The starting design was a nanobody directed at the C-terminal domain of a TonB-family protein from a Verrucomicrobiota bacterium. All structures and binding effects described here were computed; nothing was measured. Residues are numbered sequentially along each chain as shown, not by an antibody scheme.

Target sequence: MAGNISKRGVAAVNAVGTPLGRYEKSVYDAIGKRWYALCDANRDRVDIGTVHVQFVVAPDGKINDIKVTSGGTSESFANLCLQSVQDAKPEAIPEDVMAILPAQGLPGEVSFTGFQNP

Starting nanobody sequence: EVQLQASGGGLVQAGGSLRLSCAASRSLEDFFRVGWYRQAPGKQRELVASILMFNMTDYPDSVKGRFAISRDNAENTVYLQMNSLKPEDTAVYYCNTIDDDGRQFWGQGTQVTVSS

Structure prediction before any mutation:
């Protein structure tokens, strides 16, 4: 494994009994699945450092408003992290989760940390 | 453990303004959503403002354009600016947070009374 993924700003969480917590976990799991696959296939693009990616999950599950806010890594690694978020396919936001969200959907941020030089 | 301390309520004439404050015992960045609810006598508690990541805000139509939520992460404080107040805004106002696990935390209320 060339690195790890973390959810920014909040302690790591197990799957929980709330709809929000379960849905959030499913989103970050979907992103992680893509990122690890891309890193494994592109080991020469993995860089040492952290890339932060902000996004909004729309009600239908599409990930919008993607913004890379990294510093100190190669552009190639940042683009690989960006692609991971673009390729993720979360399910639509459940109705009970939508009840506590604005119409735009669920804002989120993910951090990708690489441990290897290319 | 989260402690929320709401303040800033009071008596105000219709058309006036008030600013409510809610001090949190932890960093506001720890919470998925921070917001304000109100409850008038005999009525259900209703959301009047919320703020999420990236300063995404949400307001019901009854207060949109008159109320504004904001936060100061350095002071761990959430604000509700209430303008053009009406007698129907009279209520106890509560601040509330939801963490990333979906757990909710509530502060004590602060009374807002708008006289005609």

In the modelled complex, the nanobody sat with all three of its binding loops (CDRs) on a largely nonpolar surface. From CDR1, binder F32 lay against target L20, L101 and L106. CDR2 covered the target's loop and strand around P102 and P107: binder L52 and M56 touched both prolines, M56 also met target Q104, M53 and F54 rested on P107 and G108, F54 reached Q54, and D58 sat against P102. From CDR3, binder I98 met target I100, D100 formed a salt bridge with K7 and touched V10 while lying near the like-charged E24, and the backbone of D101 hydrogen-bonded to T18. Binder G102 made only slight contact with T18 and L20.

The first variant joined an edit in CDR2 to one in CDR3, D58N+G102L. With D58N+G102L, this binder was predicted to grip the target worse, and the starting design remained the parent. Binder D58 had rested on target P102, and G102 had grazed T18 and L20. The prediction gave no trustworthy placement for either new side chain, so the contacts could not explain the result. The D58N edit removed a negative charge and G102L added a nonpolar side chain; the two effects could not be separated.

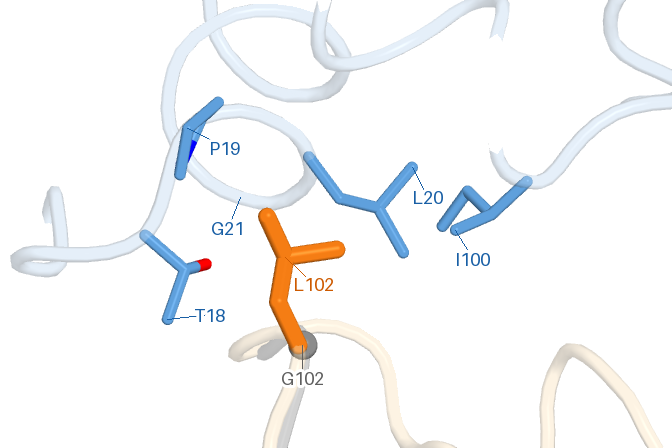
The G102L edit, with the variant laid onto the starting design's pose, near target T18, P19, L20, G21 and I100; the old residue is gray, the new one orange and the target's residues blue. Only one of the repeated predictions is pictured each time, with dashes for its possible hydrogen bonds; some don't hold up in repeat predictions, and the text doesn't count them.

The next variant, M53Y+I98M, changed one residue in CDR2 and one in CDR3. It seemed from the prediction that the M53Y+I98M variant bound the target about as strongly as the parent, which was kept unchanged. Binder Y53 held on to target P107 but gave up G108, M98 stayed against I100 as the isoleucine had, and the unedited M56 added a contact with V56. A likely reason for the small net effect is that both new side chains could still offer nonpolar surface to the same neighbors.

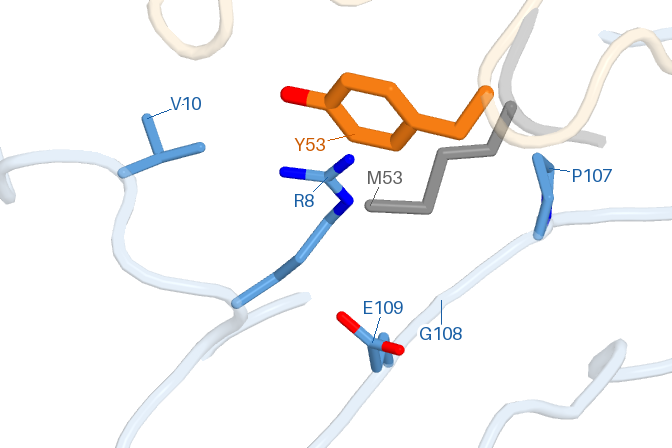
The M53Y edit near target R8, V10, P107, G108 and E109.

Both edits of the following variant, G102L+Q104H, fell in CDR3. The G102L+Q104H variant was predicted to bind the target more tightly than the parent, and it became the new parent. The binding pose shifted. Binder L102 now lay against target P19, D96, V97 and I100, where glycine had offered no side chain, while H104 only grazed I100. Elsewhere, binder F32 gained I100, F54 gained E109 and D100 gained T18; M53 lost G108, and D100 lost both its salt bridge with K7 and its proximity to E24. The leucine's new nonpolar contacts probably helped, but the two edits were not tested apart.

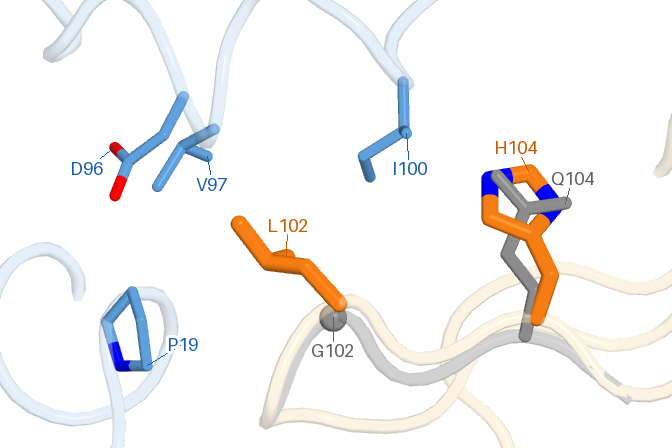
The G102L and Q104H edits, with the old binder laid onto the new pose, near target P19, D96, V97 and I100.

CDR2 was edited next, at position 53. With M53R, this binder was predicted to grip the target about the same, and the parent was retained. Methionine's contact with target P107 disappeared, and the arginine instead formed a salt bridge with E24. The new pairing of opposite charges may have offset the lost nonpolar contact.

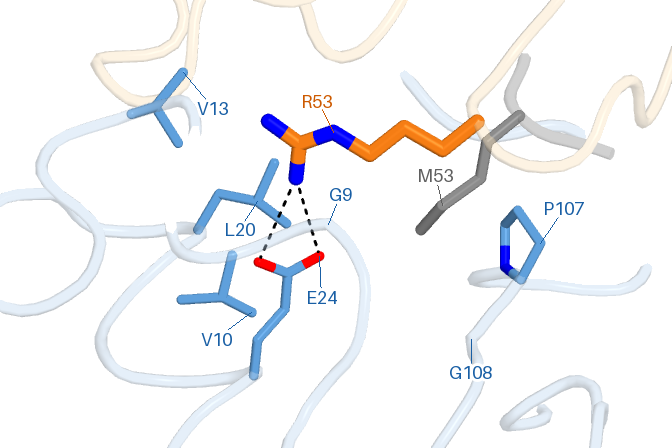
The M53R edit near target G9, V10, V13, L20, E24, P107 and G108.

Two neighboring CDR1 residues were then replaced in F32I+R33P. It seemed from the prediction that the F32I+R33P variant bound the target far less strongly than the parent, which stayed in place. In the parent, binder F32 lay against target L20, I100, L101 and L106, and the side chain of R33 hydrogen-bonded to the backbone of I100. Neither replacement was placed with confidence. Proline cannot supply the arginine's side-chain hydrogen bond, which may have contributed, but the pair did not show how much each edit cost.

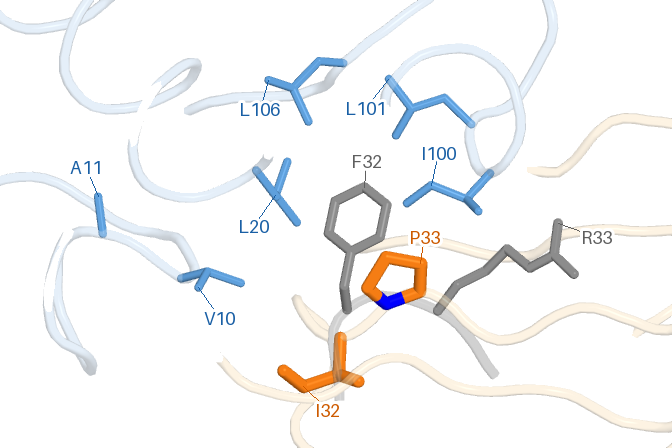
The F32I and R33P edits near target V10, A11, L20, I100, L101 and L106.

The next variant, L102H, returned to the CDR3 leucine. The L102H variant was predicted to bind the target far less tightly than the parent, so the leucine was kept. The pose shifted, and binder H102 left P19, D96, V97 and I100 for A15, T18 and L20, with hydrogen bonds to T18 and E24. Binder F32 and I98 both lost I100, and F54 lost E109, although M53 gained R8 and G108 and M56 gained V56. The more polar histidine was probably a poor substitute for leucine beside P19, V97 and I100, and its new hydrogen bonds did not make up the difference in the prediction.

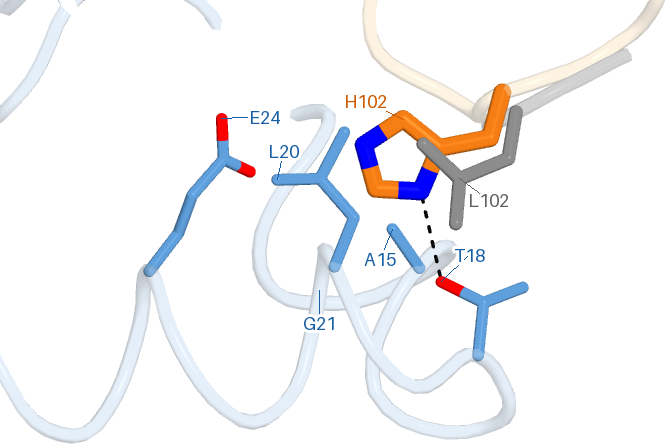
The L102H edit, with the old binder laid onto the new pose, near target A15, T18, L20, G21 and E24.

Two adjacent CDR3 aspartates were replaced in D100W+D101M. With D100W+D101M, this binder was predicted to grip the target far worse, and the parent did not change. Binder D100 had touched target T18 and L20; W100 touched V10 and L20 instead. M101 kept the aspartate's contact with T18. Nearby, binder L102 lost D96 and I100 and gained L20. The bulky tryptophan may have disturbed the leucine's placement, though the edits came together and neither could be blamed alone.

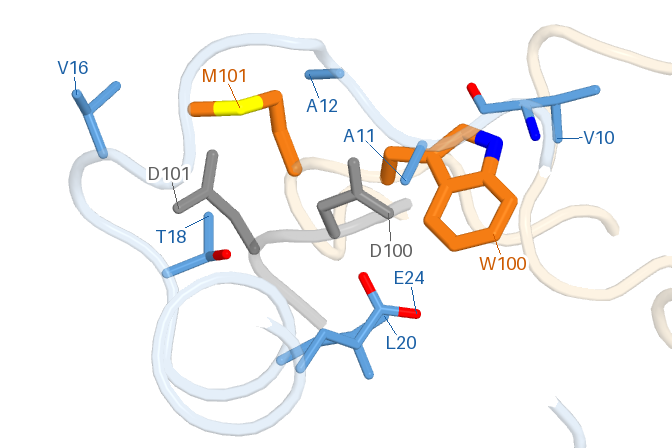
The D100W and D101M edits near target V10, A11, A12, V16, T18, L20 and E24.

Position 101 was then edited by itself, as D101P. It seemed from the prediction that the D101P variant bound the target less strongly than the parent, which was retained. The aspartate had rested on target T18, whereas proline made only slight contact with T18 and P19. The neighboring D100 gained a hydrogen bond to T18, which evidently was not enough in the prediction. Loss of the aspartate's negative charge may have mattered, although the contacts showed no charged partner for it.

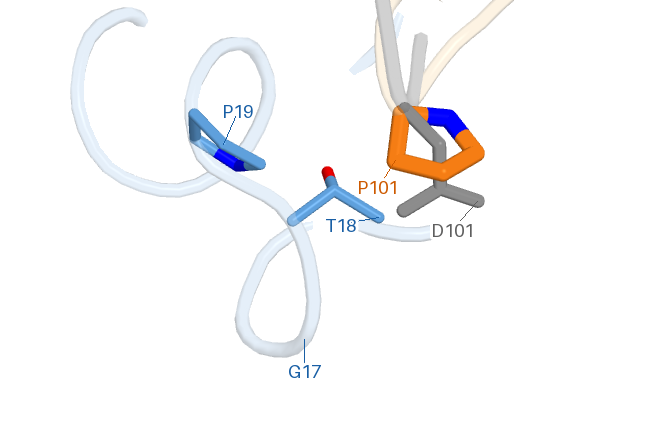
The D101P edit near target G17, T18 and P19.

Two CDR2 residues changed together in F54T+M56Q. The F54T+M56Q variant was predicted to bind the target less tightly than the parent, and neither edit was carried forward. Binder F54 had covered target Q54, P107, G108 and E109, but T54 only brushed P107. Q56 kept P107 and lost P102 and Q104. Contacts from binder M53 to P107 and from D100 to L20 also vanished. The likely cause was less nonpolar surface over the target's prolines, with the two edits' shares unresolved.

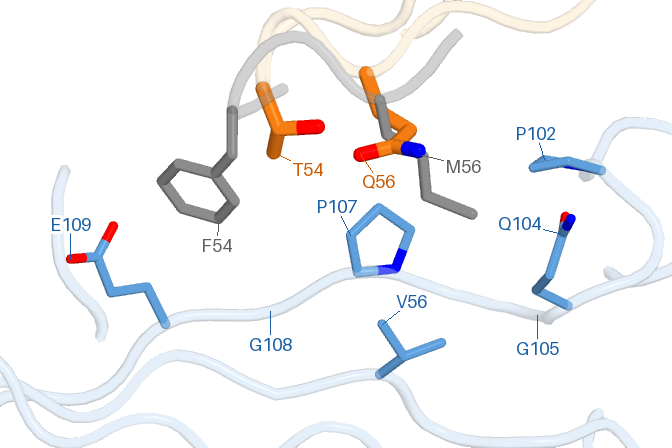
The F54T and M56Q edits near target V56, P102, Q104, G105, P107, G108 and E109.

The next variant, R33Y+F54T, paired a CDR1 edit with one in CDR2. With R33Y+F54T, this binder was predicted to grip the target far worse, and the parent stood. The arginine's side-chain hydrogen bond to the backbone of target I100 was no longer seen, nor was the phenylalanine's coverage of Q54, P107, G108 and E109. Neither new side chain had a reliable placement. Threonine is much smaller than phenylalanine and has no aromatic ring, which may explain part of the loss, but the effect of R33Y was not isolated.

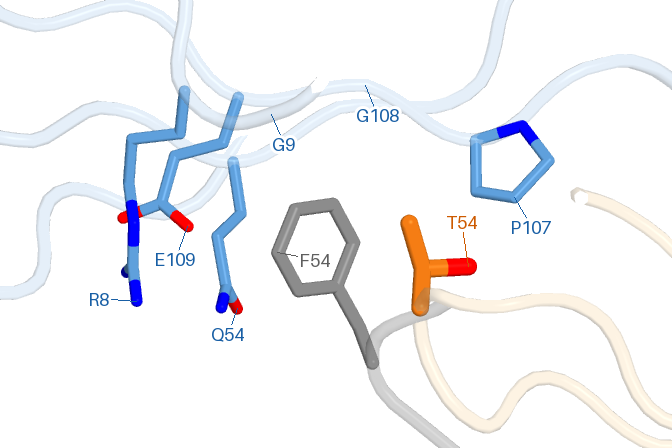
The F54T edit near target R8, G9, Q54, P107, G108 and E109.

CDR1 position 32 was next edited alone, as F32V. It seemed from the prediction that the F32V variant bound the target more strongly than the parent, and it became the new parent, with L102 and H104 still in place. The contacts did not explain the gain: phenylalanine had touched target L20, I100, L101 and L106, while valine touched only L20. The smaller side chain may have relieved crowding, but nothing in the contacts confirmed this.

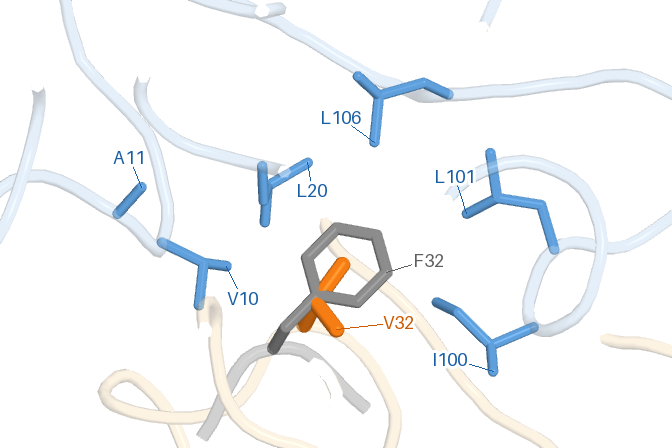
The F32V edit near target V10, A11, L20, I100, L101 and L106.

Position 54 in CDR2 was then given an asparagine, F54N. The F54N variant was predicted to bind the target far less tightly than the parent, so phenylalanine was kept. The pose shifted, and of the phenylalanine's contacts with target Q54, P107, G108 and E109, asparagine kept only P107. Binder M53 lost P107, and D100 lost its contact and its backbone-to-backbone hydrogen bond with L20. A small polar side chain probably could not replace the broad nonpolar ring here.

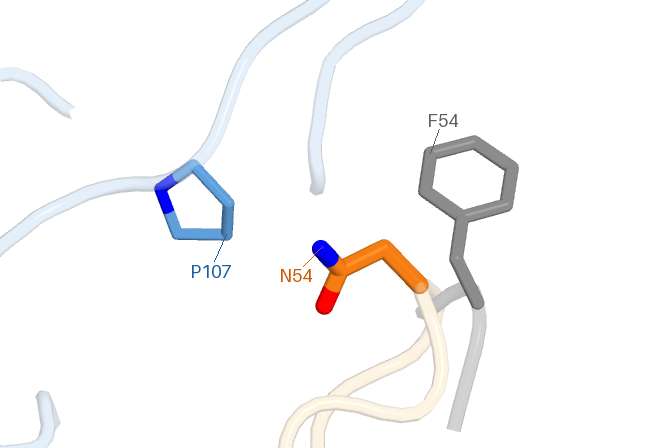
The F54N edit, with the old binder laid onto the new pose, near target P107.

Two neighboring CDR3 residues were edited in D101Q+L102M. With D101Q+L102M, this binder was predicted to grip the target worse, and the parent was unchanged. Binder Q101 still touched target T18. M102 kept P19 and I100 and gained L20, but lost D96 and V97. Binder M56 added V56, while D100 lost T18 and both its contact and its backbone hydrogen bond with L20. Glutamine is polar but lacks aspartate's charge, which may have counted against it; the methionine's share remained unknown.

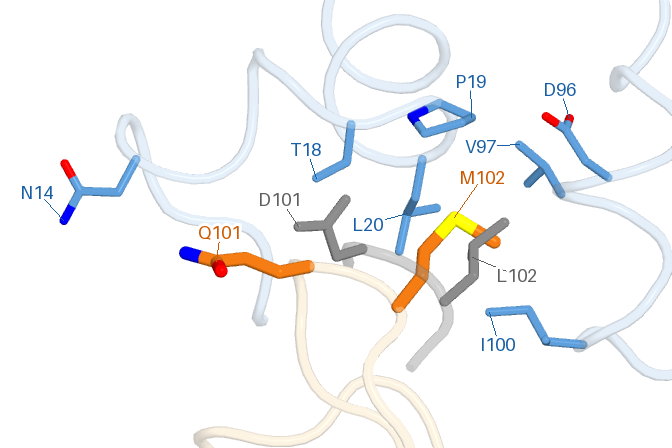
The D101Q and L102M edits near target N14, T18, P19, L20, D96, V97 and I100.

The edit I98F placed an aromatic ring at the start of CDR3's contact region. It seemed from the prediction that the I98F variant bound the target far less strongly than the parent, which kept its isoleucine. Both side chains rested on target I100, so the contacts gave no account of so large a loss. Phenylalanine's greater bulk may have fitted poorly.

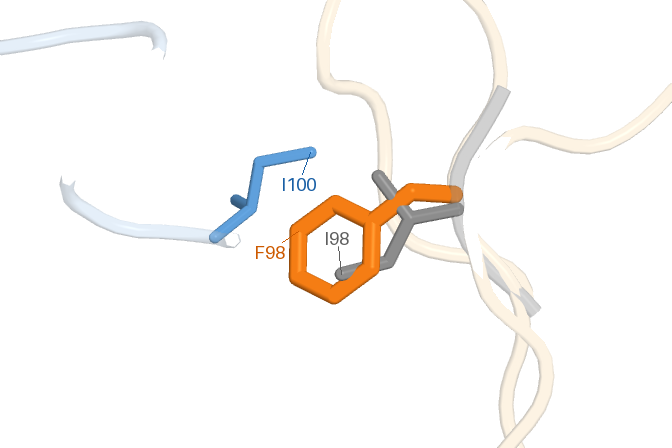
The I98F edit near target I100.

Position 101 was edited alone again, this time as D101L. The D101L variant was predicted to bind the target less tightly than the parent, and the aspartate remained. Leucine kept the contact with target T18, and binder M56 gained V56, but D100 lost its backbone-to-backbone hydrogen bond with L20. Replacing a charged side chain with a nonpolar one may have been unfavorable even though the direct contact survived.

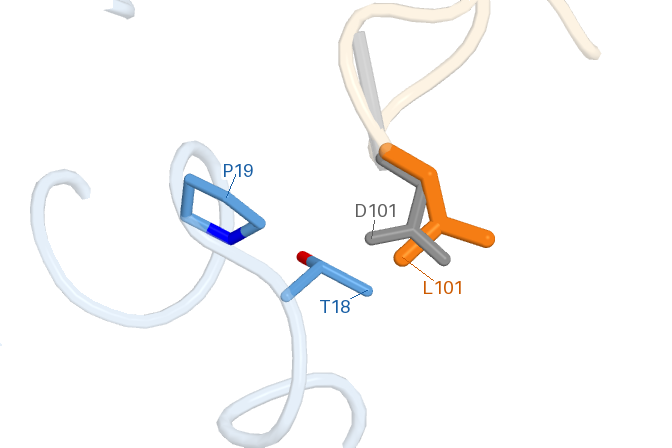
The D101L edit near target T18 and P19.

CDR2 then received a conservative edit, L52I. With L52I, this binder was predicted to grip the target worse, and the parent kept its leucine. Isoleucine touched the same target residues, P102 and P107. Binder M53 gained L106, but F54 lost Q54, and D100 lost its contact and backbone hydrogen bond with L20. The two side chains match in size and polarity, so their different shapes may have been responsible.

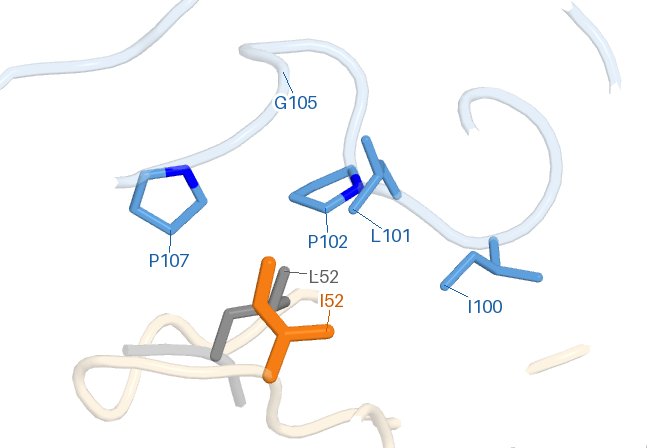
The L52I edit near target I100, L101, P102, G105 and P107.

The CDR3 pair was edited once more, as D101G+L102Y. It seemed from the prediction that the D101G+L102Y variant bound the target far less strongly than the parent, which was retained. Binder G101 only skimmed target T18. The side chain of Y102 hydrogen-bonded to the backbone of D96 and touched D96 and I100, but lost P19 and V97. Binder F54 gained R8, and the side chain of D100 gained a hydrogen bond to the backbone of A12. Against this, R33 lost its hydrogen bond to the backbone of I100, and D100 lost T18 and its backbone hydrogen bond with L20. Glycine's missing side chain may have contributed, but the two edits could not be separated.

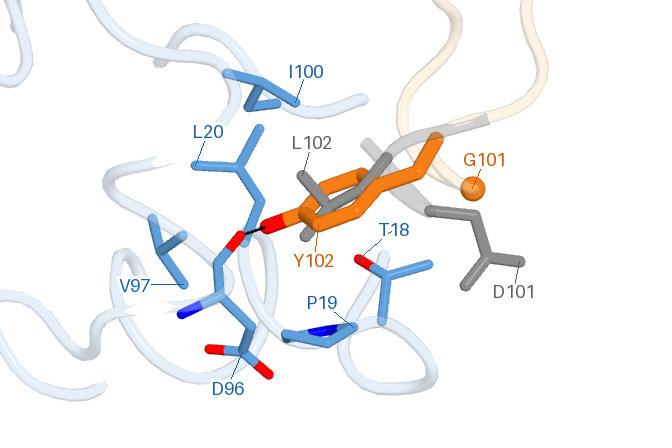
The D101G and L102Y edits near target T18, P19, L20, D96, V97 and I100.

At the end of CDR2, D58L replaced an acidic side chain with a nonpolar one. The D58L variant was predicted to bind the target far less tightly than the parent, and the aspartate was kept. It had rested on target P102; the leucine had no dependable placement, so the contacts offered little explanation. Loss of the negative charge may have been costly.

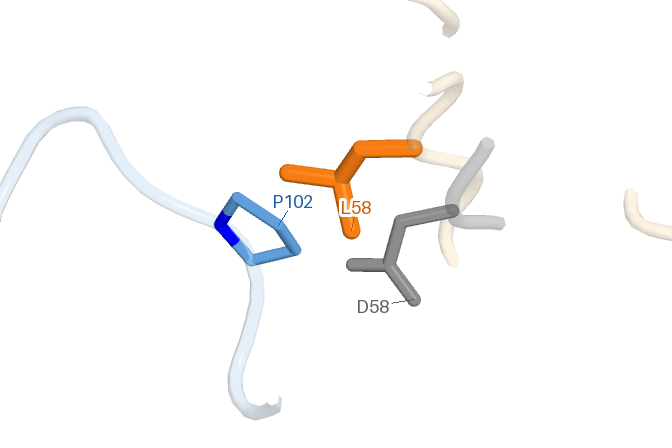
The D58L edit near target P102.

The best design overall was therefore the starting nanobody with F32V, G102L and Q104H. It was predicted to bind far more strongly than the starting design, and its modelled interface carried moderate confidence.

Final nanobody sequence: EVQLQASGGGLVQAGGSLRLSCAASRSLEDFVRVGWYRQAPGKQRELVASILMFNMTDYPDSVKGRFAISRDNAENTVYLQMNSLKPEDTAVYYCNTIDDDLRHFWGQGTQVTVSS

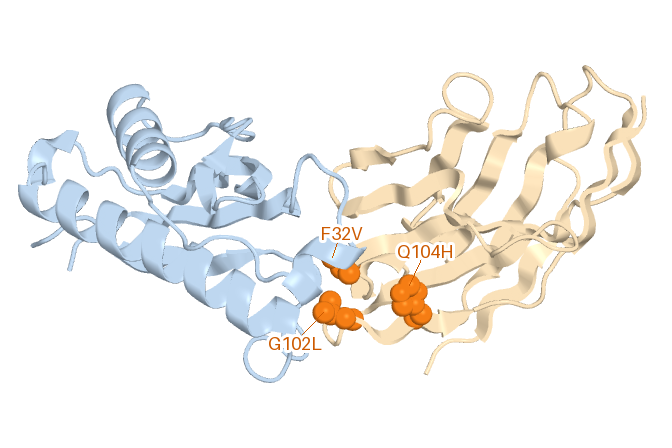
The whole final complex, with the target pale blue, the binder pale orange and the side chains that differ from the starting design shown as orange spheres.

For this target, the predictions favored nonpolar side chains over the P102 and P107 surface and around I100. Binder position 54 called for a large aromatic residue: asparagine alone was strongly disfavored, and threonine fared badly in both pairings. Position 52 favored leucine over isoleucine, and M56 supplied further nonpolar contact, though its replacement was tested only alongside F54T. Position 53 was more tolerant, accepting arginine alone and tyrosine beside I98M. At position 98, isoleucine was favored and phenylalanine was to be avoided; methionine was tolerated in company.

In CDR3, leucine at position 102 suited the site formed by target P19, D96, V97 and I100. Histidine there was strongly disfavored, while methionine and tyrosine lost ground only in combination with edits at position 101. That neighboring position favored aspartate: proline and leucine were each worse alone, and keeping contact with target T18 was not sufficient. D100 was best left in place, though its replacement was tested only in a pair. The value of H104 was likewise never separated from that of L102.

In CDR1, a small nonpolar valine was favored at position 32 for reasons the contacts did not reveal. R33 was worth keeping for its hydrogen bond to the backbone of target I100, since both variants that replaced it fared far worse, each with a second edit present. D58 also favored its acidic side chain: leucine alone was far worse, and asparagine was worse in combination. Overall, the predictions favored keeping the nonpolar contacts and the acidic residues at their edges, and avoiding small polar substitutions at position 54 or added bulk at position 98.